# Changing a minibinder against a manganese transport regulator

The target is the manganese transport regulator from Bacillota.

Target sequence: MNSDDFYTVRGYEILEKENKPLTHSMEDYLEMIYRKSLEGGYTRINILAESLNVQPPSATKMVQKLTKLGFIKYKKYGIIQLTEKGENMGAFLLNRHRIIESFFKIIGVEEDLLVNIELMEHNITKDALDKIQRLNNFFKDNADIKESFSKYMKNK

Starting binder: GMSKPVREYEDKVQEQEKDVAEHEKNGKVSPEEGDLPAGYLGDIISVLDAFAKAAKDPKEKKQYEELAKRAKEALERLKKFRASQ

Modelled complex:
């Protein structure tokens, strides 16, 4: 199992164990916090609210929920840090986003790319995501086939 | 009394006022801390200003404004201390 497969399996295991799915909003917050951690930076309520285009009161309430659920903790000076559970979920969410993004790029979706990713990523099942990842890898490993597919798409 | 968000931010402001006072007494800022204390006070101020703007209850609005003033004063104390280092 490669690292992408590990994160995909781990993320769905966490969702199953919660007995209650994360809301789309909770997923967006966790993914954003994880993205910030990869950049070597930190985040706080105001930074997170700005990045997600929400008001600080909404971000405060959501961060409290994620803390209670065990996904994040506070560090000194208000730094929001992921727990191990939060890192695993955040990695899964970002990986899921990348798989869907790559798929849409391969099939030539350019307009509203981010909107389409957002619409799909919160609702895709484990098996469908796995199959999309396999399709992405097939094109990555077979450049001549990818080129043929691209020509087919352009010819209508 | 105070709503839960007001109490939480009063605790944060008070904690940072104490942190600034400790910096002033100890006479240095560690390299590891860098700008983190000033950054946090800035974030607290921004959140408090947003809470005050959104508040529907005039009492709650005034509470957020008073907390923001205290946080701004703490930030200015910290900046003055750092400028003297």
């Amino acid at each position: 199992m490669n690292s992408d497969d590990f994160y995909t399996v781990r993320g769905y295991e966490i969702l199953e164990k919660e007995n209650k799915p994360l809301t789309h909003s909770m997923e967006d917050y966790l993914e954003m916090i994880y993205r910030k951690s990869l950049e070597g930076g930190y985040t706080r309520i105001n930074i997170l609210a700005e990045s997600l285009n929400v008001q600080p009161p909404s971000a405060t309430k959501m961060v409290q929920k994620l803390t209670k659920l065990g996904f994040i903790k506070y560090k000194k000076y208000g730094i929001i840090q992921l727990t191990e559970k939060g890192e695993n979920m955040g990695a899964f969410l970002l990986n899921r986003h990348r798989i869907i993004e790559s798929f849409f790029k391969i099939i030539g979706v350019e307009e509203d790319l981010l909107v389409n990713i957002e619409l799909m990523e919160h609702n895709i099942t484990k098996d469908a995501l796995d199959k999309i990842q396999r399709l992405n890898n097939f094109f990555k490993d077979n450049a001549d086939i990818k080129e043929s597919f691209s020509k087919y798409m352009k010819n209508k | 009394g105070m709503s839960k968000p007001v109490r939480e931010y009063e605790d944060k402001v008070q904690e940072q006022e104490k942190d600034v006072a400790e910096h002033e007494k100890n006479g240095k800022v560690s390299p590891e801390e860098g700008d983190l204390p000033a950054g946090y006070l800035g974030d607290i101020i921004s959140v408090l200003d947003a809470f005050a703007k959104a508040a529907k209850d005039p009492k709650e609005k005034k509470q957020y404004e008073e907390l923001a003033k205290r946080a701004k004063e703490a930030l200015e104390r910290l900046k003055k201390f750092r400028a003297s280092q």

All structures and binding outcomes here are computed predictions, and none comes from an experiment.

1. Problem: Binder Y9, in helix 1, only grazes target I45 and T60. L36, in helix 2, lies against target Y42, Y77 and I79 and makes a backbone hydrogen bond to R44. What does Y9F/L36Y do? Solution: The candidate comes out behind its parent, the starting binder, in the prediction. It cannot be placed reliably on the target, so contacts cannot show whether the missing hydroxyl at 9 or the added ring at 36 is responsible.

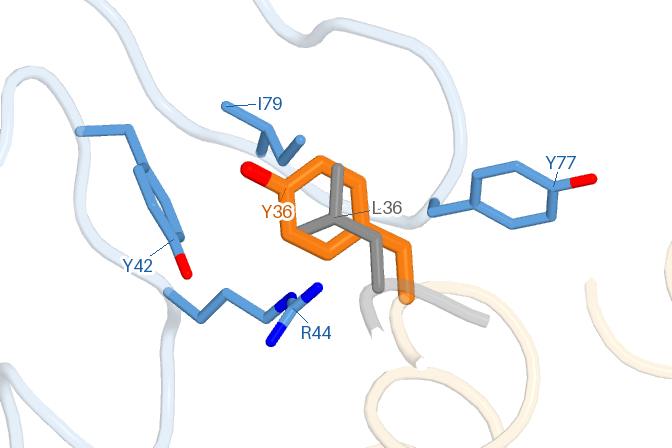
L36Y beside target Y42, R44, Y77 and I79, with the old side chain gray, the new one orange and target residues blue. Each close-up shows one of several predicted models, with close polar atoms joined by dashes; some don't hold up in repeat predictions, and the text doesn't count them.

2. Problem: Binder D19 touches and hydrogen bonds to target Y77, while A50 rests on target P56. How does D19E/A50G fare? Solution: It comes out ahead in the prediction and becomes the parent. E19 keeps the hydrogen bond and adds a salt bridge to target K76, plausibly through its longer reach. G50 only brushes target P57, but binder G42 and D43 gain hydrogen bonds to target N46, perhaps because helix 2 settles differently. Either change could account for the gain.

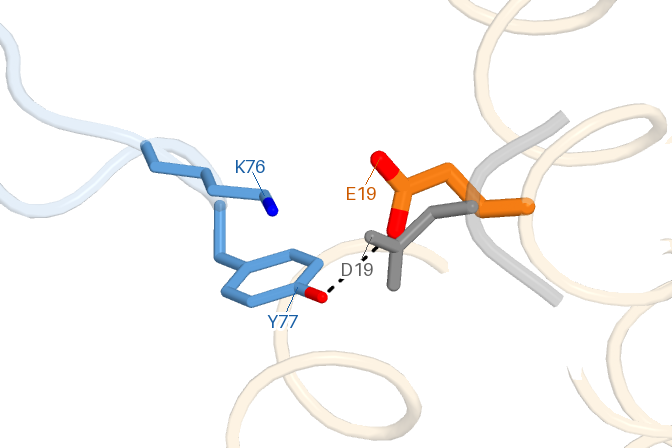
D19E with target K76 and Y77.

3. Problem: Binder P37 sits against target Y77, and Y40 against target Y77 and G78. What follows from P37V/Y40F? Solution: The prediction puts this candidate far behind, with no dependable binding position. Valine branches close to the backbone and phenylalanine lacks tyrosine's hydroxyl, but there are no contacts to say which matters.

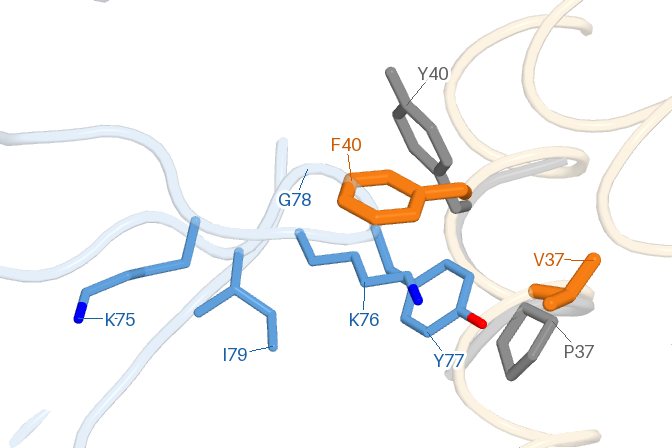
P37V/Y40F laid onto the parent's pose, with target K75, K76, Y77, G78 and I79.

4. Problem: Binder E33 touches and hydrogen bonds to target Y77. D43 nestles against target R44, I45 and N46, with a salt bridge to R44 and hydrogen bonds to the backbone and side chain of N46. What happens with E33M/D43N? Solution: The candidate comes out behind in the prediction. M33 still touches target Y77 but loses the hydrogen bond. N43 keeps the bond to the target's N46 backbone, while the salt bridge and side-chain bond disappear. Removing either carboxylate could explain the setback.

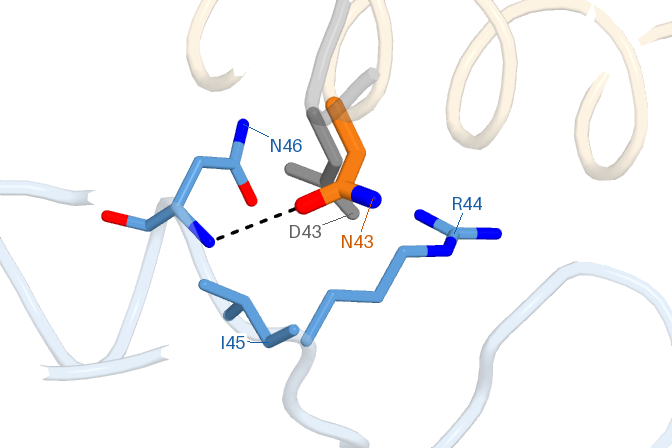
D43N with target R44, I45 and N46.

5. Problem: Binder P37 contacts the ring of target Y77. How does P37M compare? Solution: This candidate comes out ahead in the prediction, and M37 is carried forward. It touches the same tyrosine, so the contacts alone do not explain the gain. Flexible methionine may fit the ring better, or replacing proline may ease the helical backbone.

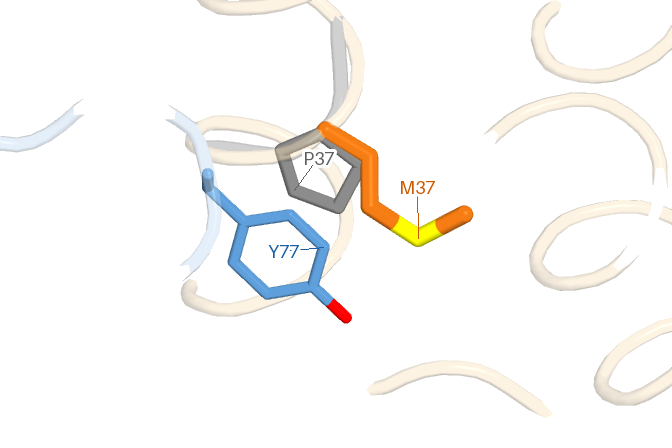
P37M with target Y77.

6. Problem: Binder D43 pairs with target R44 and hydrogen bonds to N46. What is the effect of D43E, which keeps the charge and adds a carbon? Solution: In the prediction, it comes out far behind. E43 bonds to the backbone of target I45 and N46 but loses the salt bridge and the N46 side-chain bond. Binder G42 also loses its bond to that asparagine. The site seems to need the carboxylate at aspartate's shorter reach.

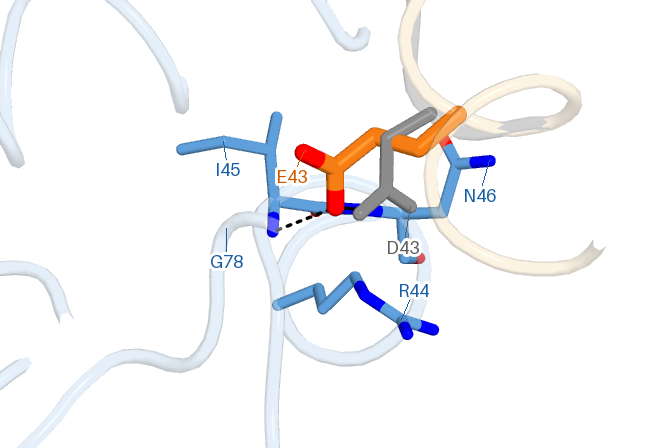
D43E with target R44, I45, N46 and G78.

7. Problem: Binder E8 makes only glancing contact with target Q64, while E33 touches and hydrogen bonds to target Y77. Where does E8R/E33D land? Solution: Far behind the parent in the prediction. R8 stays marginal, D33 hardly reaches target Y77, and binder E19 loses its hydrogen bond to that residue too. The shorter acid is a plausible cause, although the charge reversal at 8 may contribute.

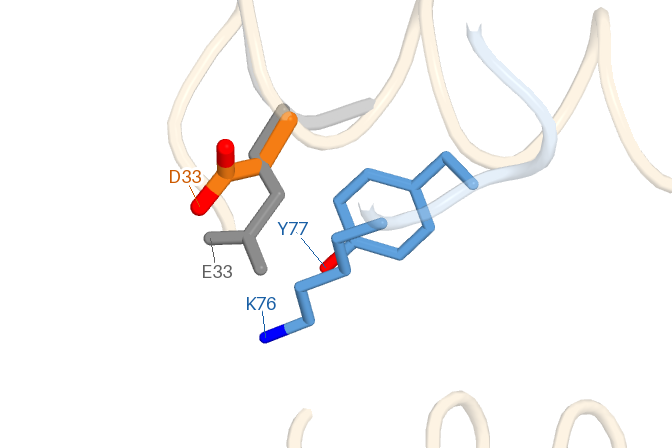
E33D with target K76 and Y77.

8. Problem: Binder Q16 just skims target Y77, and A54 has no lasting contact with the target. What comes of Q16M/A54E? Solution: The pair comes out ahead in the prediction and both changes enter the parent. M16 lies against target Y77, E54 reaches target P57, and binder G39 gains a backbone hydrogen bond to target R44. Methionine suits an aromatic face and glutamate's carbon chain can rest on proline, so either may help.

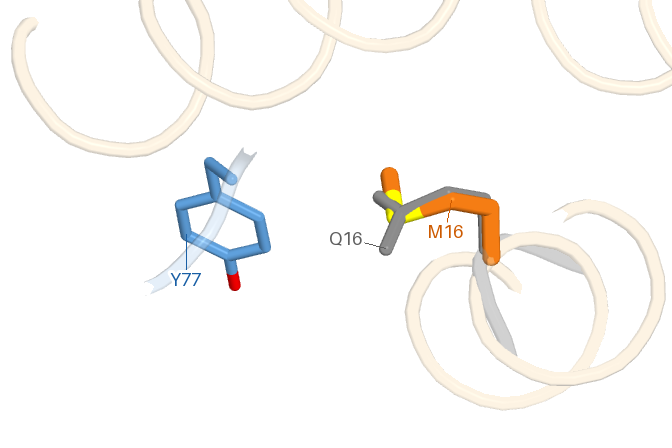
Q16M with target Y77.

9. Problem: Binder D43 engages target R44, I45 and N46, and E54 leans on target P57. How does D43E/E54A do? Solution: The prediction leaves it far behind. E43 again bonds to the target backbone without the R44 salt bridge, and A54 makes no consistent contact. Binder G39 and G42 lose their backbone hydrogen bonds. D43E alone was very costly in candidate 6, so it may be enough to explain this result.

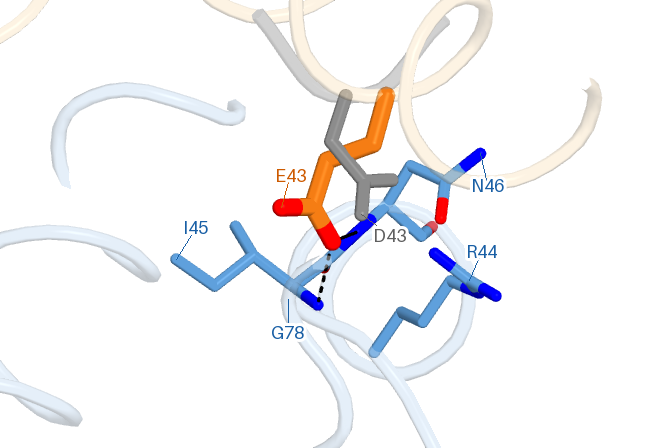
D43E with target R44, I45, N46 and G78.

10. Problem: Binder M37 lies against target Y77, and E54 against target P57. What does M37W/E54I bring? Solution: This candidate comes out far behind in the prediction. W37 touches and hydrogen bonds to target Y77, but binder E33 loses its hold there, and I54 fails to keep contact with the target. The large indole may crowd out its neighbor, though the two changes cannot be separated here.

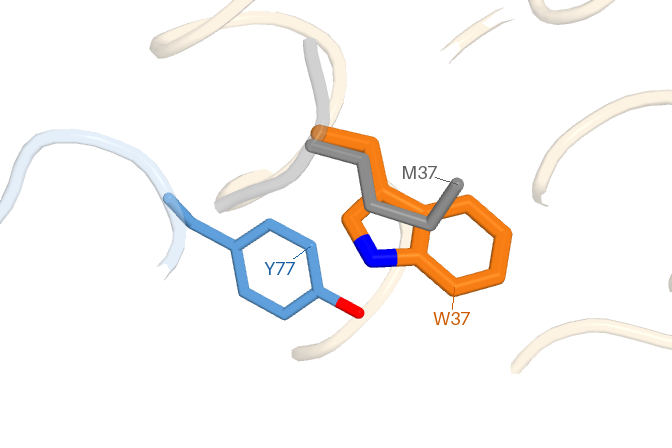
M37W with target Y77.

11. Problem: Binder V47 fits against target P56 and T60. What happens with V47M? Solution: It comes out far behind the parent in the prediction. M47 keeps both neighbors and also reaches target P57, yet binder E54 loses that proline and binder Y9 loses its hydrogen bond to target T60. The longer side chain probably disturbs a close fit.

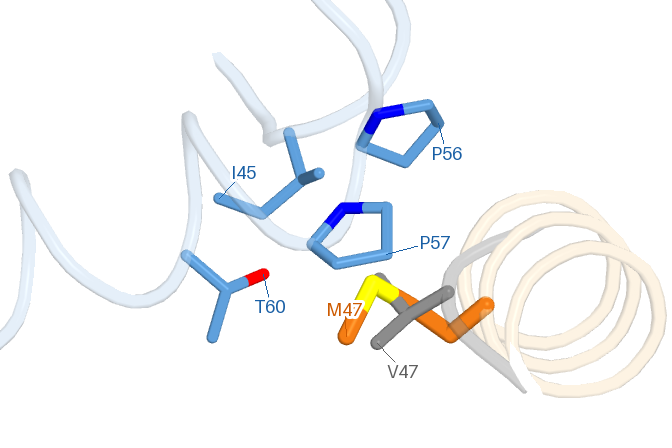
V47M with target I45, P56, P57 and T60.

12. Problem: Binder M37 touches target Y77, and F51 covers target P57 and K61. How does M37F/F51D fare? Solution: The prediction places it far behind. F37 still meets target Y77, but D51 keeps only P57 and makes no salt bridge with K61. Binder V47 loses target T60, and E54 loses target P57. A small acid likely cannot replace phenylalanine's broad nonpolar face, though F37 may share the cost.

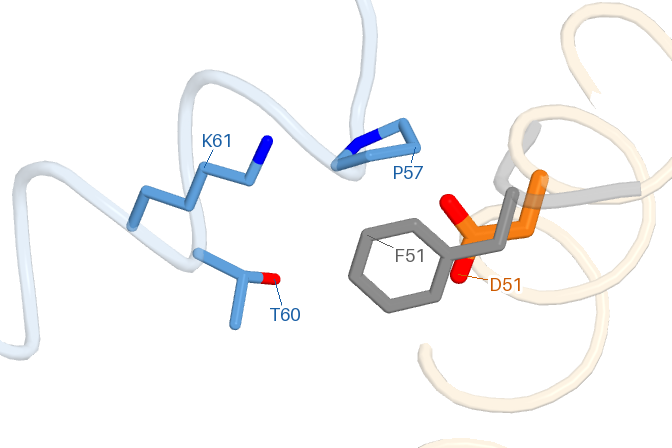
F51D with target P57, T60 and K61.

13. Problem: Binder L36 contacts target Y77 and I79. What does trimming it with L36A do? Solution: The candidate comes out about level in the prediction, and the parent keeps L36. A36 still touches target Y77 while giving up I79, which suggests that the isoleucine contact contributes little.

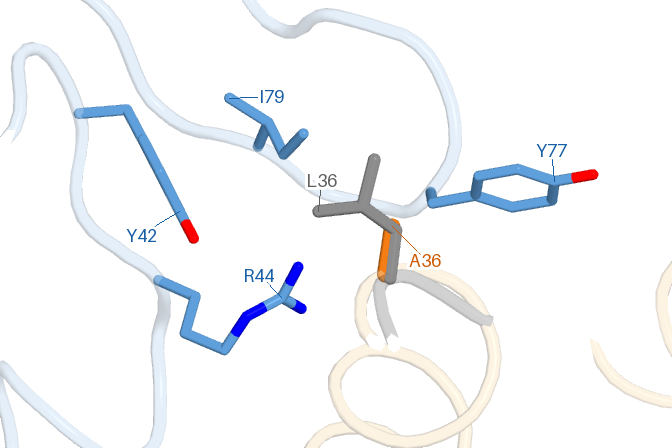
L36A with target Y42, R44, Y77 and I79.

14. Problem: Binder M37 rests on target Y77, and the backbone of G39 hydrogen bonds to target R44. What is the outcome of M37W/G39S? Solution: It comes out behind in the prediction. S39 touches target R44 without the backbone bond. W37 stays against target Y77, but binder E33 loses that tyrosine and E19 loses its salt bridge to target K76. Either replacement could be too bulky for its place.

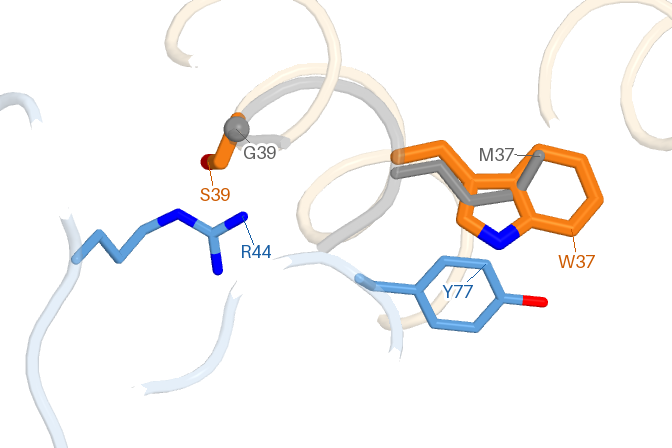
M37W/G39S with target R44 and Y77.

15. Problem: Binder M37 sits next to target Y77. What does M37W do by itself? Solution: In the prediction, this candidate comes out behind. W37 keeps the contact, but the bonds from binder E19 to target K76, E33 to target Y77 and Y9 to target T60 are lost. Tryptophan appears to unsettle the surrounding polar contacts. This could account for candidate 14, while the larger drop in candidate 10 suggests an added cost from E54I.

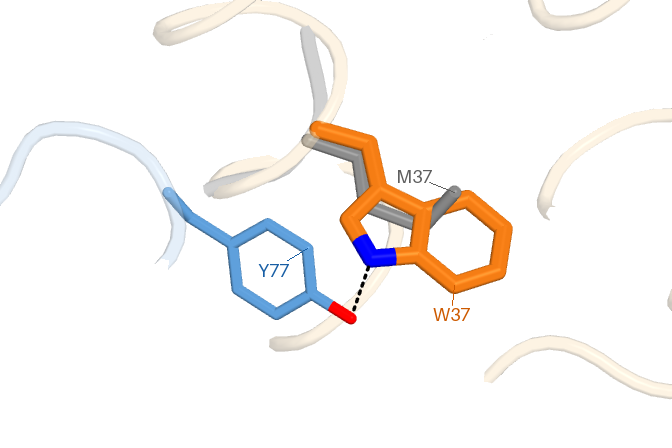
M37W with target Y77.

16. Problem: Binder V47 is seated against target P56 and T60. How does V47Y compare? Solution: The candidate ends up far behind in the prediction. Y47 meets target I45 and P56 but leaves T60. Binder D43 loses target I45, and the hydrogen bonds from binder Y9 and G42 vanish. As with methionine, the likely reason is too much side chain for the space.

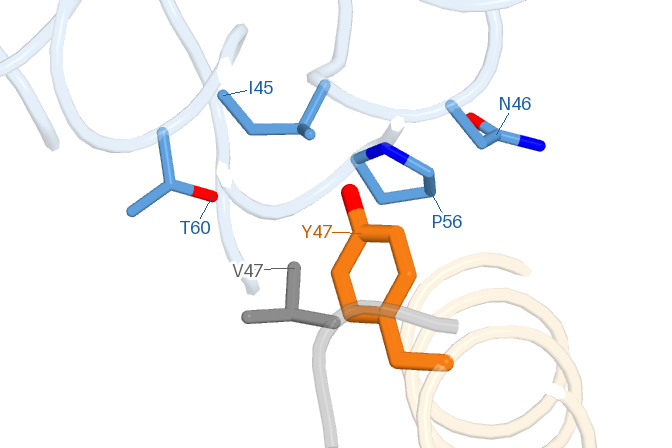
V47Y with target I45, N46, P56 and T60.

17. Problem: Binder D43 holds target R44, I45 and N46, while G50 scarcely meets target P57. What results from D43S/G50L? Solution: It comes out far behind in the prediction. S43 retains only a hydrogen bond to target N46, and L50 presses against target P56. Binder G39 and G42 lose their backbone bonds. Losing the salt bridge fits the other setbacks at 43, but leucine may also push helix 2 out of position.

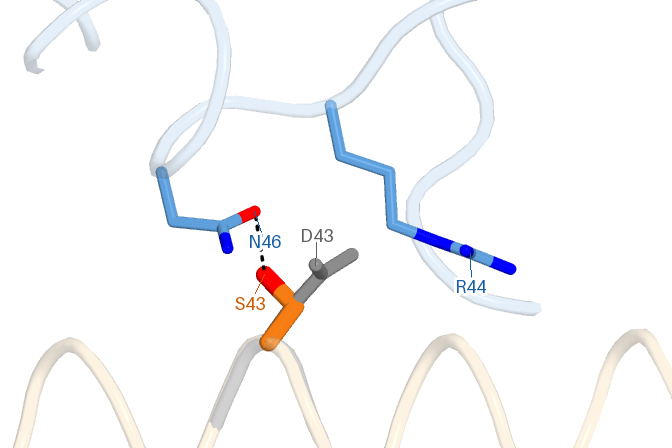
D43S with target R44 and N46, the parent binder laid onto the new pose.

18. Problem: Binder S46 hydrogen bonds to target N46 and touches target P56. What does S46L do? Solution: The prediction has it coming out behind. L46 touches both target residues, but its side chain cannot hydrogen bond. A small hydroxyl seems to suit the neighboring amide better than extra nonpolar surface does.

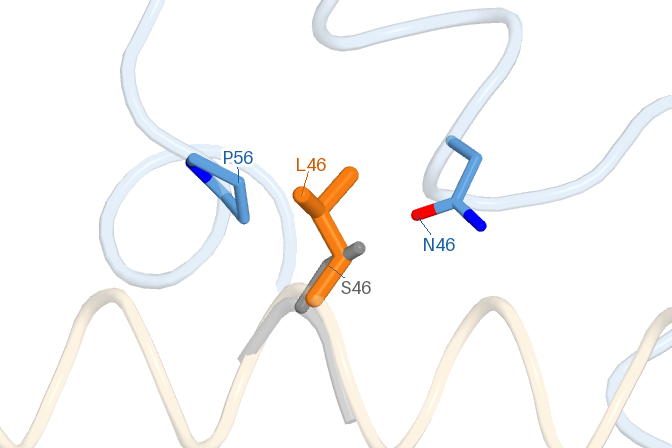
S46L with target N46 and P56.

The best design overall is candidate 8, which carries Q16M/D19E/P37M/A50G/A54E. It comes out far ahead of the starting binder in the prediction, with a confidently modelled interface.

Final binder: GMSKPVREYEDKVQEMEKEVAEHEKNGKVSPEEGDLMAGYLGDIISVLDGFAKEAKDPKEKKQYEELAKRAKEALERLKKFRASQ

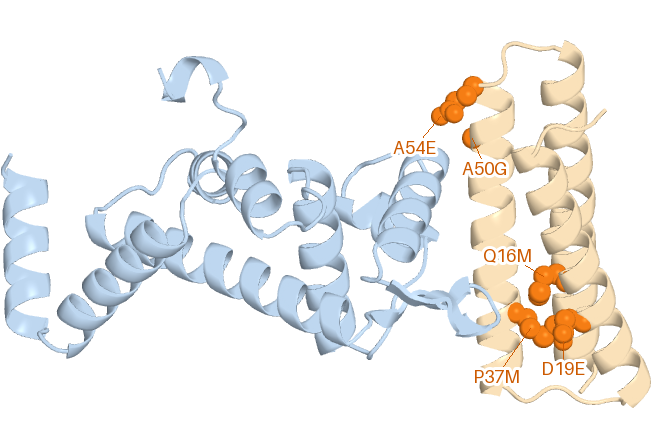
The final complex, with the target pale blue, the binder pale orange and side chains that differ from the start shown as orange spheres.

What does this target want from a binder? At target R44, I45 and N46, the predictions favor a short acid, binder D43, whose charge and reach both appear to matter. Every candidate that replaces it comes out behind. Binder G39 and G42 add backbone hydrogen bonds here, and S46 supplies a small polar side chain that does better than leucine.

Around target Y77, the predictions favor flexible nonpolar side chains together with long acids. Binder M16, M37 and Y40 lie against the tyrosine, while E19 and E33 hydrogen bond to it and E19 also pairs with target K76. Among the adopted changes, only P37M shows its benefit in isolation. Tryptophan at binder position 37 is best avoided, whereas position 36 tolerates alanine.

Along target P56, P57, T60 and K61, the predictions favor a compact valine at binder position 47 and strongly disfavor methionine or tyrosine there. Binder Y9 hydrogen bonds to target T60. The favored design also has glycine at 50, an aromatic face at 51 and glutamate at 54, though these positions change only in pairs. Throughout, the thing to avoid is a side chain that gains a contact of its own while displacing those of its neighbors.